Tuning a minibinder against a RelE/ParE family toxin

The target, a type II toxin-antitoxin system RelE/ParE family toxin from Pseudomonadota (possibly one domain of it): MKVVVHPAAADDLNNAADFYTSQASKQLGLALITEFENAALLLAENPELSTLWRAGTRRFILRRFPFNIVYCLFPDHIFVIAVAHQRRRPGYWRRRQ

The starting design, a 94-residue minibinder: GIKTFTVRIKYSFDGEEYETVFEVESESDDPDEILQLIANMFKIWVNYPPPNPEDYIPIEEDEELVEAFIEVVRENMGGDIDIDEDALLDALNQ

Predicted starting complex, target first:
């Protein structure tokens, strides 16, 4: 199944990776990106792997970083709408649906 | 000399357990400086700076994350220091 990433979700990911790179190391920033990419591949193969979460979205919890992939499941693709920090109050991505 | 610390952060989120591991280097032997280094790396991992800090739950208000931070300090500093919760919370808030 195809994975489509909302531009704002791509920004979420890149901003978080840039932060880890600048504050810790390039290796840590790359690890976040790699974990997102591996999770996206897993979701493409198993679109219903995660249960429904909020307002018609699904949540995939990253293992190594405090982030969730927030996505909507459509018949022909997965639409990633946020790479959301677990400690950030949810719902700010509502208009991205 | 340069010392290497392995930071293991274990915490629960939504009923599931998580663990991440990364390495930090220090040139200092001072326990207070080492504690602050560990606190800074923990804060970097847990809370990257948001555009609106009010959108985030403070670490010191999240008892599970405070416990995770205490465990990280114990794993990396062991019995070499007396770990006072107030000092640990102060390090997180700097």
């Amino acid at each position: 199944m195809k994975v489509v990433v909302h531009p704002a979700a791509a920004d979420d990911l890149n901003n978080a990776a840039d932060f880890y790179t600048s504050q810790a190391s390039k290796q840590l920033g790359l690890a976040l990106i790699t974990e997102f990419e591996n999770a996206a591949l897993l979701l493409a193969e198993n679109p219903e792997l995660s249960t429904l979460w909020r307002a018609g979205t699904r949540r995939f919890i990253l293992r190594r970083f405090p982030f969730n992939i927030v996505y909507c499941l459509f018949p022909d693709h997965i639409f990633v709408i946020a790479v959301a920090h677990q400690r950030r109050r949810p719902g700010y991505w509502r208009r991205r649906q | 000399g340069i010392k290497t610390f392995t930071v293991r952060i274990k915490y629960s989120f939504d009923g599931e357990e998580y663990e991440t591991v990364f390495e930090v280097e220090s040139e200092s032997d001072d326990p207070d400086e080492i504690l602050q280094l560990i606190a800074n790396m923990f804060k970097i991992w847990v809370n990257y700076p948001p555009p609106n800090p009010e959108d985030y739950i403070p670490i010191e208000e999240d008892e599970e994350l405070v416990e995770a931070f205490i465990e990280v300090v114990r794993e990396n500093m062991g019995g070499d220091i007396d770990i006072d919760e107030d000092a640990l919370l102060d390090a997180l808030n700097q």

The site on the target combined a largely nonpolar helical patch, including Ala16, Phe19, Tyr20 and Leu28, with strand residues such as Arg59, Ile61 and His85. Two arginine-rich loop stretches, Leu62 to Pro66 and Gln86 to Pro90, made up most of the rest. All structures and binding effects here are model predictions, and none was measured in an experiment.

The starting design could not be placed on the target with confidence. In each round, a script made substitutions in the working design, the best binder up to that point, and the variant was compared with it.

Round 1. Tyr18Phe, placed in the starting design, left predicted binding about where it was. It removed a hydroxyl from the binder's second strand. Neither version had a reliable pose, so the result said little about what that hydroxyl could do at an interface, and tyrosine stayed.

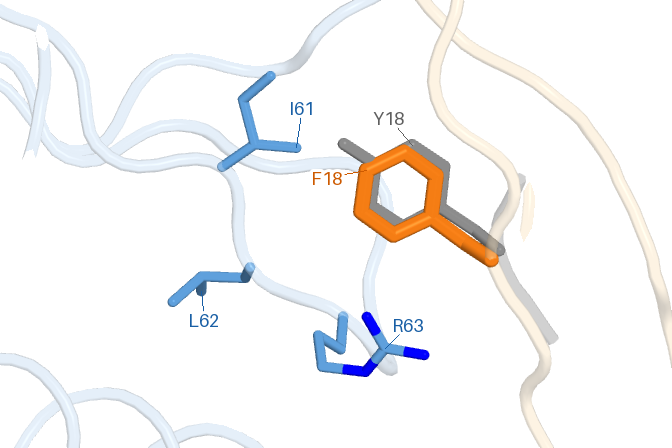
Tyr18Phe beside target Ile61, Leu62 and Arg63, with the old side chain in gray, the new one in orange and target residues in blue. Here and below, any dashes link polar atoms that lie close in one sampled model; a bond that most other predictions lack is treated as absent in the text.

Round 2. Ile44Leu + Asp55Arg + Ile57Met gave a weaker predicted binder and was dropped. The substitutions reshaped a nonpolar side chain in the binder's first helix and altered two loop residues. Swapping a negative charge for a positive one may suit an arginine-rich site poorly, but there were no dependable contacts to support that idea.

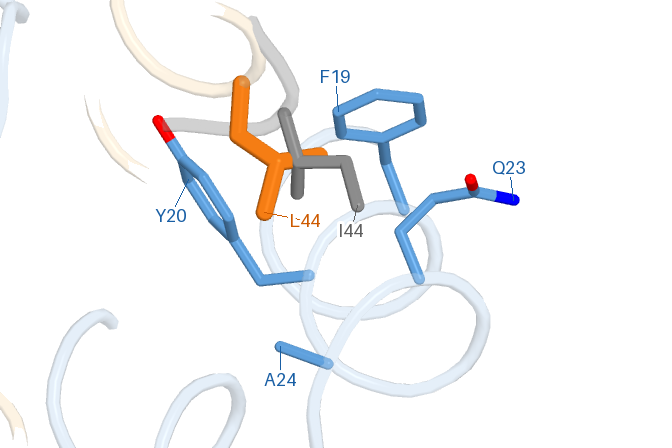
Ile44Leu with target Phe19, Tyr20, Gln23 and Ala24.

Round 3. With Tyr11Gly, computed affinity worsened, so tyrosine remained. Glycine removed an aromatic side chain from the binder's first strand and generally makes strands less stable. Either effect could have mattered, as the binding arrangement was uncertain both before and after.

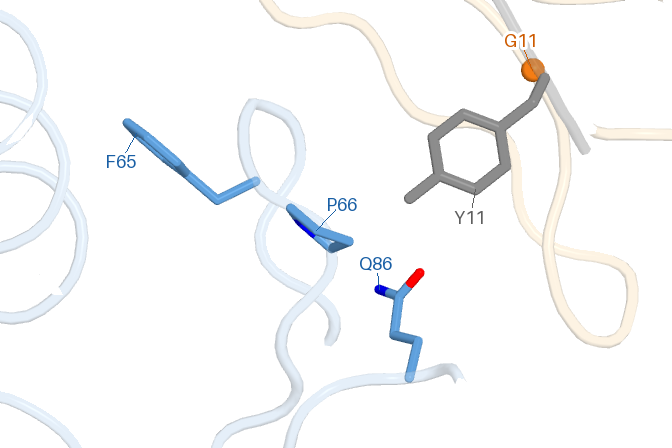
Tyr11Gly with target Phe65, Pro66 and Gln86.

Round 4. The Trp45His variant was predicted to perform better against the target, and it became the working design. The binder now settled into a definite pose. His45, in its first helix, hydrogen-bonded to target Tyr20 and nestled against Tyr20, Phe65 and Pro66, while a backbone hydrogen bond linked it to target His85. The smaller ring probably fitted this aromatic niche more easily than tryptophan, with nitrogens well placed for polar contact.

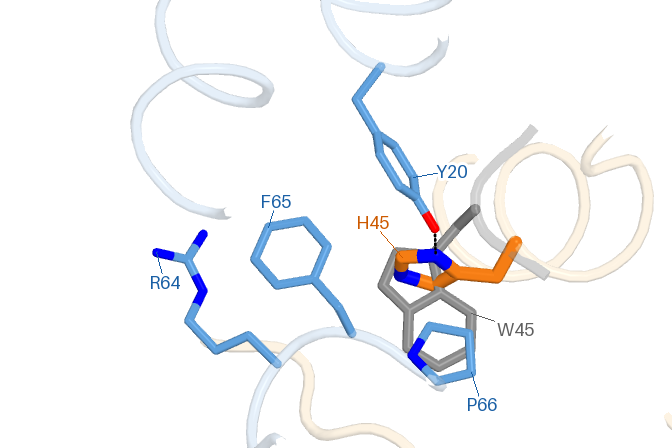
Trp45His with target Tyr20, Arg64, Phe65 and Pro66.

Round 5. For Met41Ile + Ile59Met, predicted affinity went down, and the pair was discarded. Binder Met41 had rested against target Leu28, and binder Ile59 against target Arg87, but the variant's placement was uncertain. Both swaps kept nonpolar character, so shape may have been the issue: methionine is long and flexible, while isoleucine branches close to the backbone. Neither substitution was isolated.

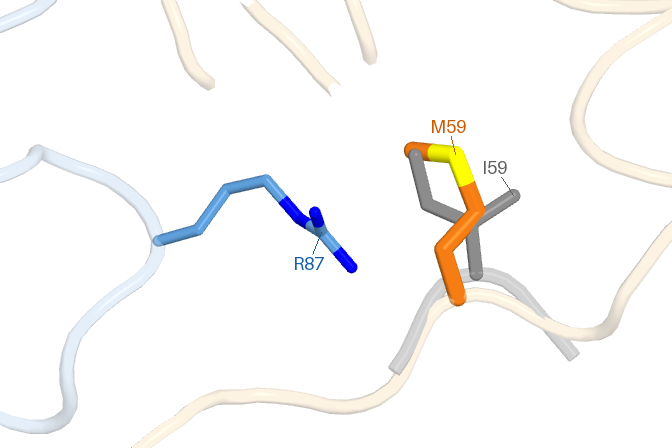
Ile59Met next to target Arg87.

Round 6. The binder was modified by Phe22Asp + His45Met, and its modelled affinity fell sharply. The pose became unreliable and the working design stood. Methionine could not reproduce the side-chain hydrogen bond from His45 to target Tyr20. Binder Phe22 had only grazed the target's Arg63 to Pro66 stretch, but replacing a large nonpolar strand residue with a charge may have disturbed the binder's own fold.

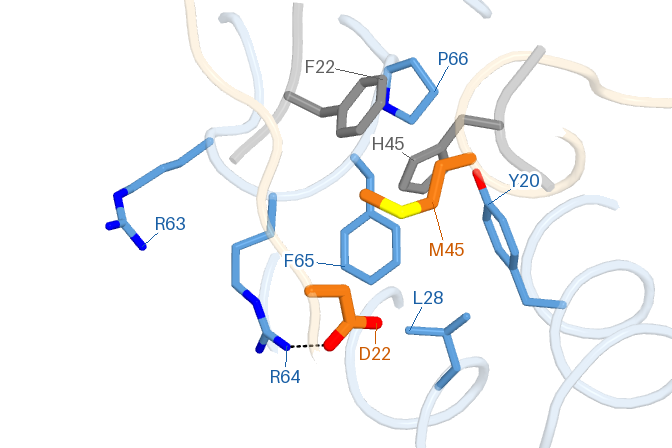
His45Met and Phe22Asp with target Tyr20, Leu28 and Arg63 through Pro66.

Round 7. Introducing Ile44Glu + Ile57Thr shifted predicted binding strongly for the worse, leaving no trustworthy pose, and both were rejected. Binder Ile44 had lain against target Phe19 and Tyr20, an aromatic surface that would be expected to accommodate a carboxylate poorly. Binder Ile57 had leaned on target Arg87 and formed backbone hydrogen bonds with it. Threonine retained the branching but offered less nonpolar surface, so either change could have contributed.

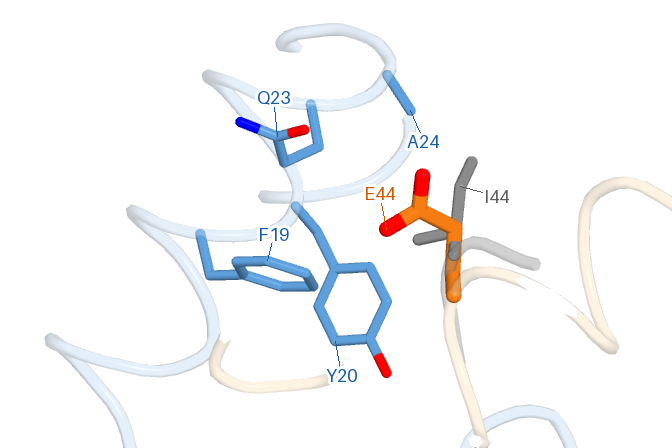
Ile44Glu, overlaid on the earlier design's pose, with target Phe19, Tyr20, Gln23 and Ala24.

Round 8. As a variant of the working design, Pro51Ala was predicted to bind about equally well. The binder's loop proline had touched target Arg88, whereas alanine made no lasting contact. That contact therefore seemed to contribute little, although with nothing gained, proline was retained.

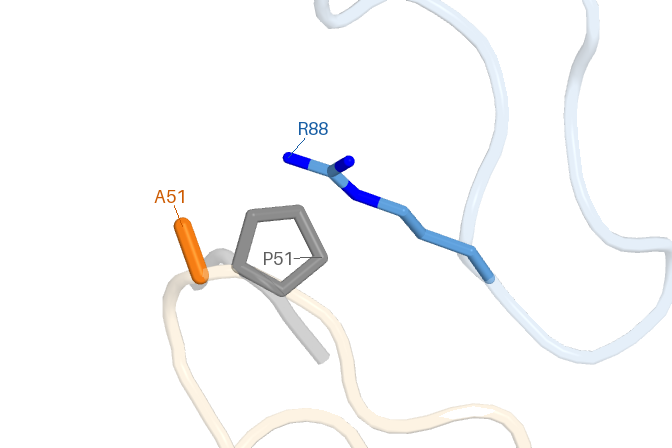
Pro51Ala next to target Arg88.

Round 9. After Phe13Val, computed affinity improved, and the substitution was carried forward. This position in the binder's first strand was peripheral: phenylalanine had brushed target Arg89, and valine brushed Gln86. Elsewhere, binder Tyr18 gained a hydrogen bond to target Asn68, binder Val21 met Arg63, and binder Tyr48 met Asn15. Binder His45 lost its hydrogen bond to Tyr20 and its contact with Phe65. A smaller, strand-favoring residue may have let the sheet sit differently, with a net benefit.

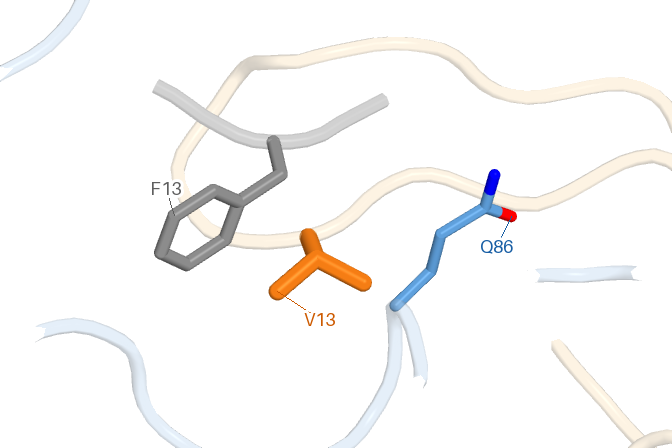
Phe13Val and target Gln86, with the earlier binder overlaid on the new pose.

Round 10. The Tyr18Lys + Val21Thr variant performed far worse than the working design in the prediction, and it was set aside without a dependable pose. Binder Tyr18 had hydrogen-bonded to target Arg59 and Asn68 while lying against Ile61 and Gln86. Binder Val21 had touched target Arg63 and paired with its backbone. Lysine removed the ring and would bring positive charge near Arg59, a plausible penalty, though this round could not separate the two substitutions.

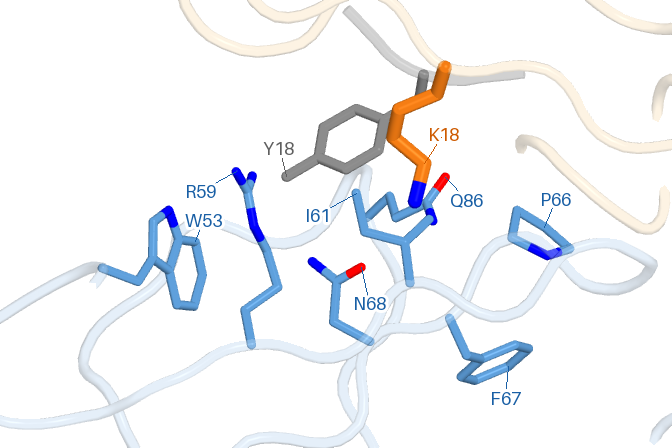
Tyr18Lys, overlaid on the earlier design's pose, among target residues including Arg59, Ile61, Asn68 and Gln86.

Round 11. For Tyr18Arg + Ile44Ala + Ile57Met, predicted affinity dropped steeply, and none was kept. Again the binder could not be placed reliably. Arginine at 18 would face the same likely repulsion from target Arg59 as lysine. Alanine removed most of the side chain that had contacted target Tyr20 and Gln23, and methionine replaced a residue with a backbone hydrogen bond to target Arg87. The loss could have come from any of these places.

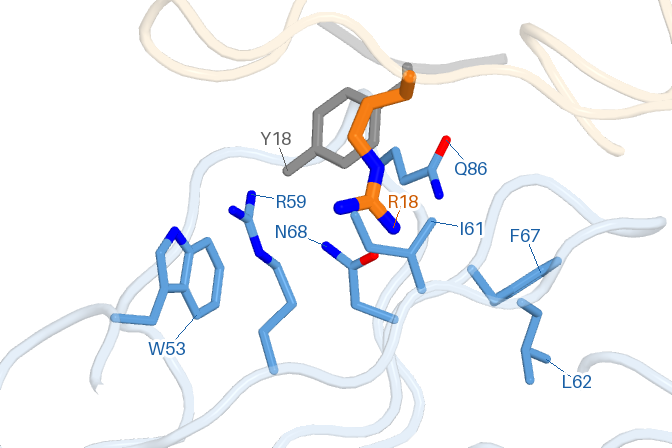
Tyr18Arg, overlaid on the earlier design's pose, among target residues including Trp53, Arg59, Ile61 and Asn68.

Round 12. Thr20Ser + Val21Arg + Ile57Val made modelled affinity fall a long way, and the working design was unchanged. Binder Thr20 had sat against target Arg64 and Phe65, while serine only skimmed Pro66, Gln86 and Arg87. Binder Arg21 gave up the backbone pairing with target Arg63 for a backbone hydrogen bond to Gln86. Binder Tyr18 and Tyr48 also lost contacts, although Met41 gained one with target Leu28. Because Val57 still hydrogen-bonded to Arg87, displacement of the binder's second strand looked the likelier cause.

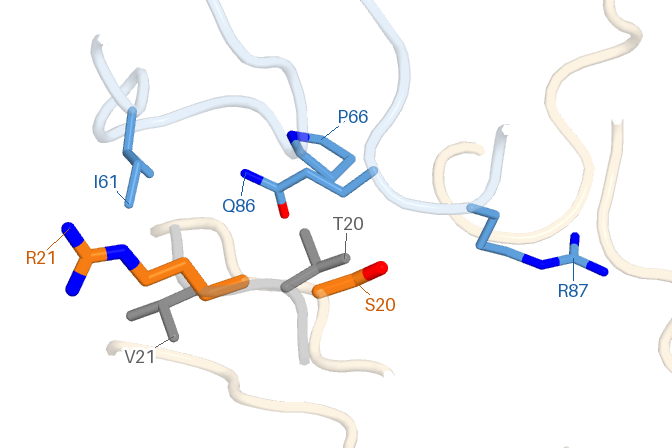
Thr20Ser and Val21Arg with target Ile61, Pro66, Gln86 and Arg87, the earlier binder overlaid on the new pose.

Round 13. Placing Tyr18Pro + Val46Leu in the working design was very unfavorable for predicted binding, and the pair was rejected. Leucine kept position 46's backbone hydrogen bond to target Arg87, but proline held none of Tyr18's contacts. The binder moved on the target, gaining contacts through residues 20 to 22 while losing Tyr11's hold on target Gln86 and Glu16's salt bridge to target Arg59. Proline lacks a backbone NH and fits strands poorly, so it may have distorted the sheet.

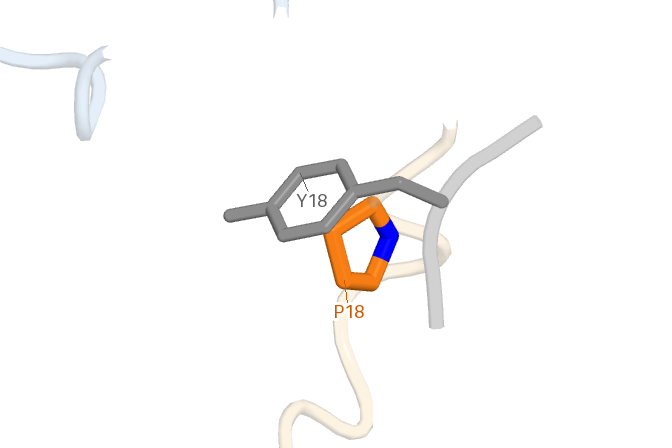
Tyr18Pro, with the earlier binder overlaid on the new pose and no target residue near enough to appear.

Round 14. Leu37Glu + Tyr56Gln produced a stronger predicted binder, which became the working design. Position 37, in the binder's first helix, had no persistent target contact either way. Binder Tyr56 had lain against target His85, Arg87 and Arg88, whereas glutamine just grazed Arg89. Meanwhile, binder His45 recovered its Tyr20 hydrogen bond and Phe65 contact, and Tyr18 came against target Arg59, though Tyr48 left Asn15. A less bulky loop may have let the helix seat better, or the added negative charge may have suited this basic site.

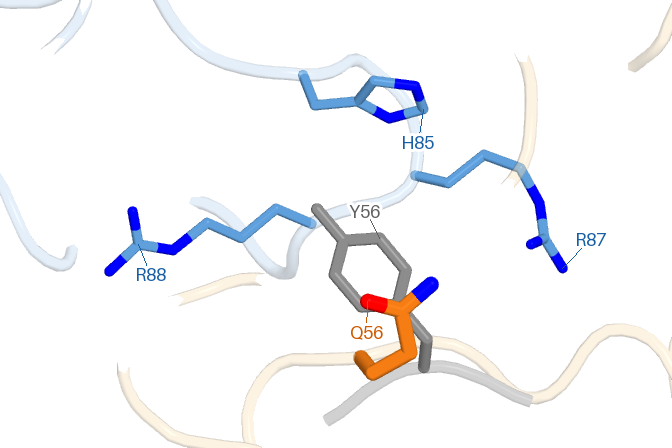
Tyr56Gln with target His85, Arg87 and Arg88.

Round 15. With Val21Thr alone, computed affinity improved, and threonine was adopted. Similar in shape to valine and also comfortable in strands, it preserved the contact and backbone pairing with target Arg63. Elsewhere, binder Val13 and Asn47 engaged target Arg87 and Tyr48 returned to Asn15. Binder Tyr11 lost contact with Arg87, and Tyr18 lost its Asn68 hydrogen bond and its packing against Arg59. The gain may have come from this small rearrangement. It also pointed to Tyr18Lys as the main problem in round 10, although the background had since changed.

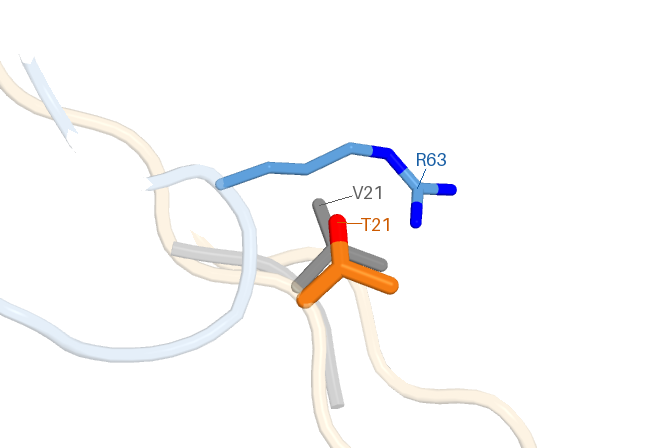
Val21Thr next to target Arg63.

Round 16. Against the target, the Glu85Lys variant was predicted to do worse than the working design, so glutamate stayed. Neither residue, in the binder's third helix, made sustained contact with the target. Even so, binder Asn47 and Gln56 lost their contacts with target Arg87, and Asp55 lost its backbone pairing with Arg89, while Tyr18 and Thr20 gained contacts. Making the binder less negative may have weakened its long-range attraction to the arginine-rich site.

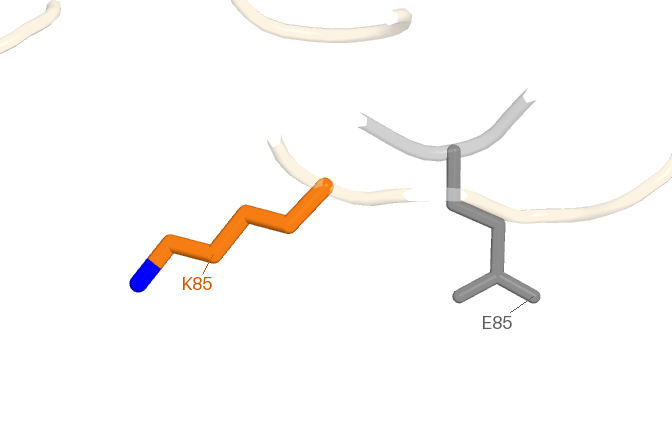
Glu85Lys, with no target residue near enough to appear.

Round 17. For Leu65Ile + Asn76Gln + Ala91Leu, predicted affinity went up, and all three were kept. They lay in the binder's second and third helices, with no stable target contact before or after. Binder Tyr48 gained a hydrogen bond to the backbone of target Ala16. Better helix stability or internal packing was possible, but the contacts did not explain how these substitutions helped, or which one mattered.

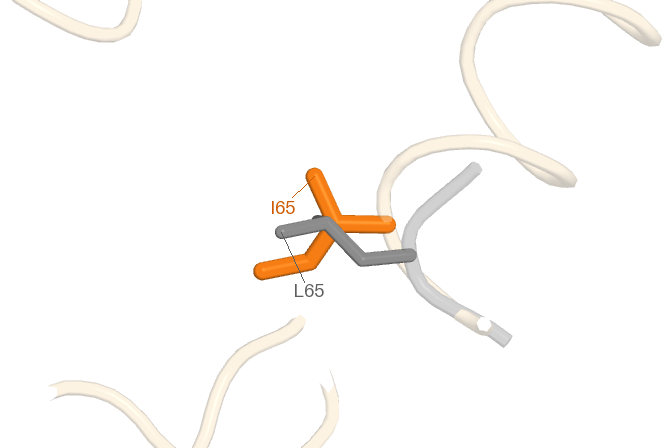
Leu65Ile, with no target residue near enough to appear.

The best design overall came from round 17 and carried Phe13Val + Val21Thr + Leu37Glu + Trp45His + Tyr56Gln + Leu65Ile + Asn76Gln + Ala91Leu. It was predicted to bind far better than the starting design, with a confidently modelled interface.

The final sequence: GIKTFTVRIKYSVDGEEYETTFEVESESDDPDEILQEIANMFKIHVNYPPPNPEDQIPIEEDEEIVEAFIEVVREQMGGDIDIDEDALLDLLNQ

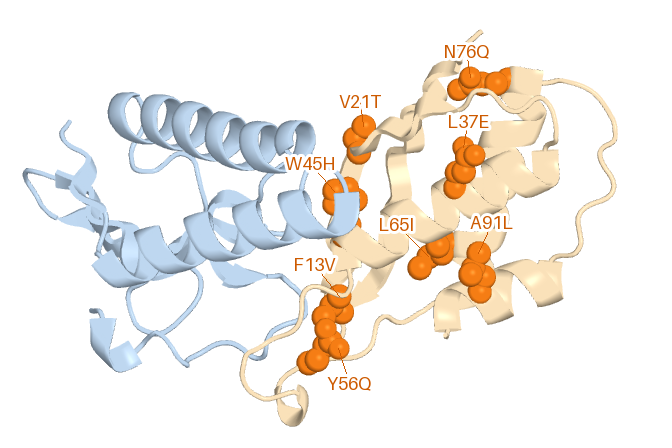
The whole final complex, with the target in pale blue, the binder in pale orange and side chains that differ from the start as orange spheres.

The predictions favor a binder that covers the target's aromatic patch and holds both neighboring loops. The clearest case is histidine at binder position 45, a compact ring able to hydrogen-bond to target Tyr20 while fitting against Phe65 and Pro66. Around it, the model places nonpolar Met41 on target Leu28, Ile44 on Phe19 and Tyr20, and aromatic Tyr48 across Asn15, Ala16, Phe19, Phe67 and His85.

Along the binder's sheet, the predictions favor small, branched residues at 13, 20 and 21, with Thr21 pairing with the backbone of target Arg63. Binder Tyr18 supplies a ring for target Ile61 and a hydrogen bond to Arg59, Tyr11 bonds to Gln86, and acidic Glu16 and Glu23 form salt bridges with Arg59 and Arg64. The target's Arg87 to Arg89 stretch is held by backbone hydrogen bonds involving binder Val46, Asp55 and Ile57, a hydrogen bond from Asn47, and nonpolar contact from Ile57 and Ile59.

The predictions argue against added positive charge, proline or glycine in the contacting strands, and charged or much smaller side chains at 44. Most of those warnings rest on combined substitutions, so they are less certain than the single-substitution results for Tyr11Gly and Glu85Lys.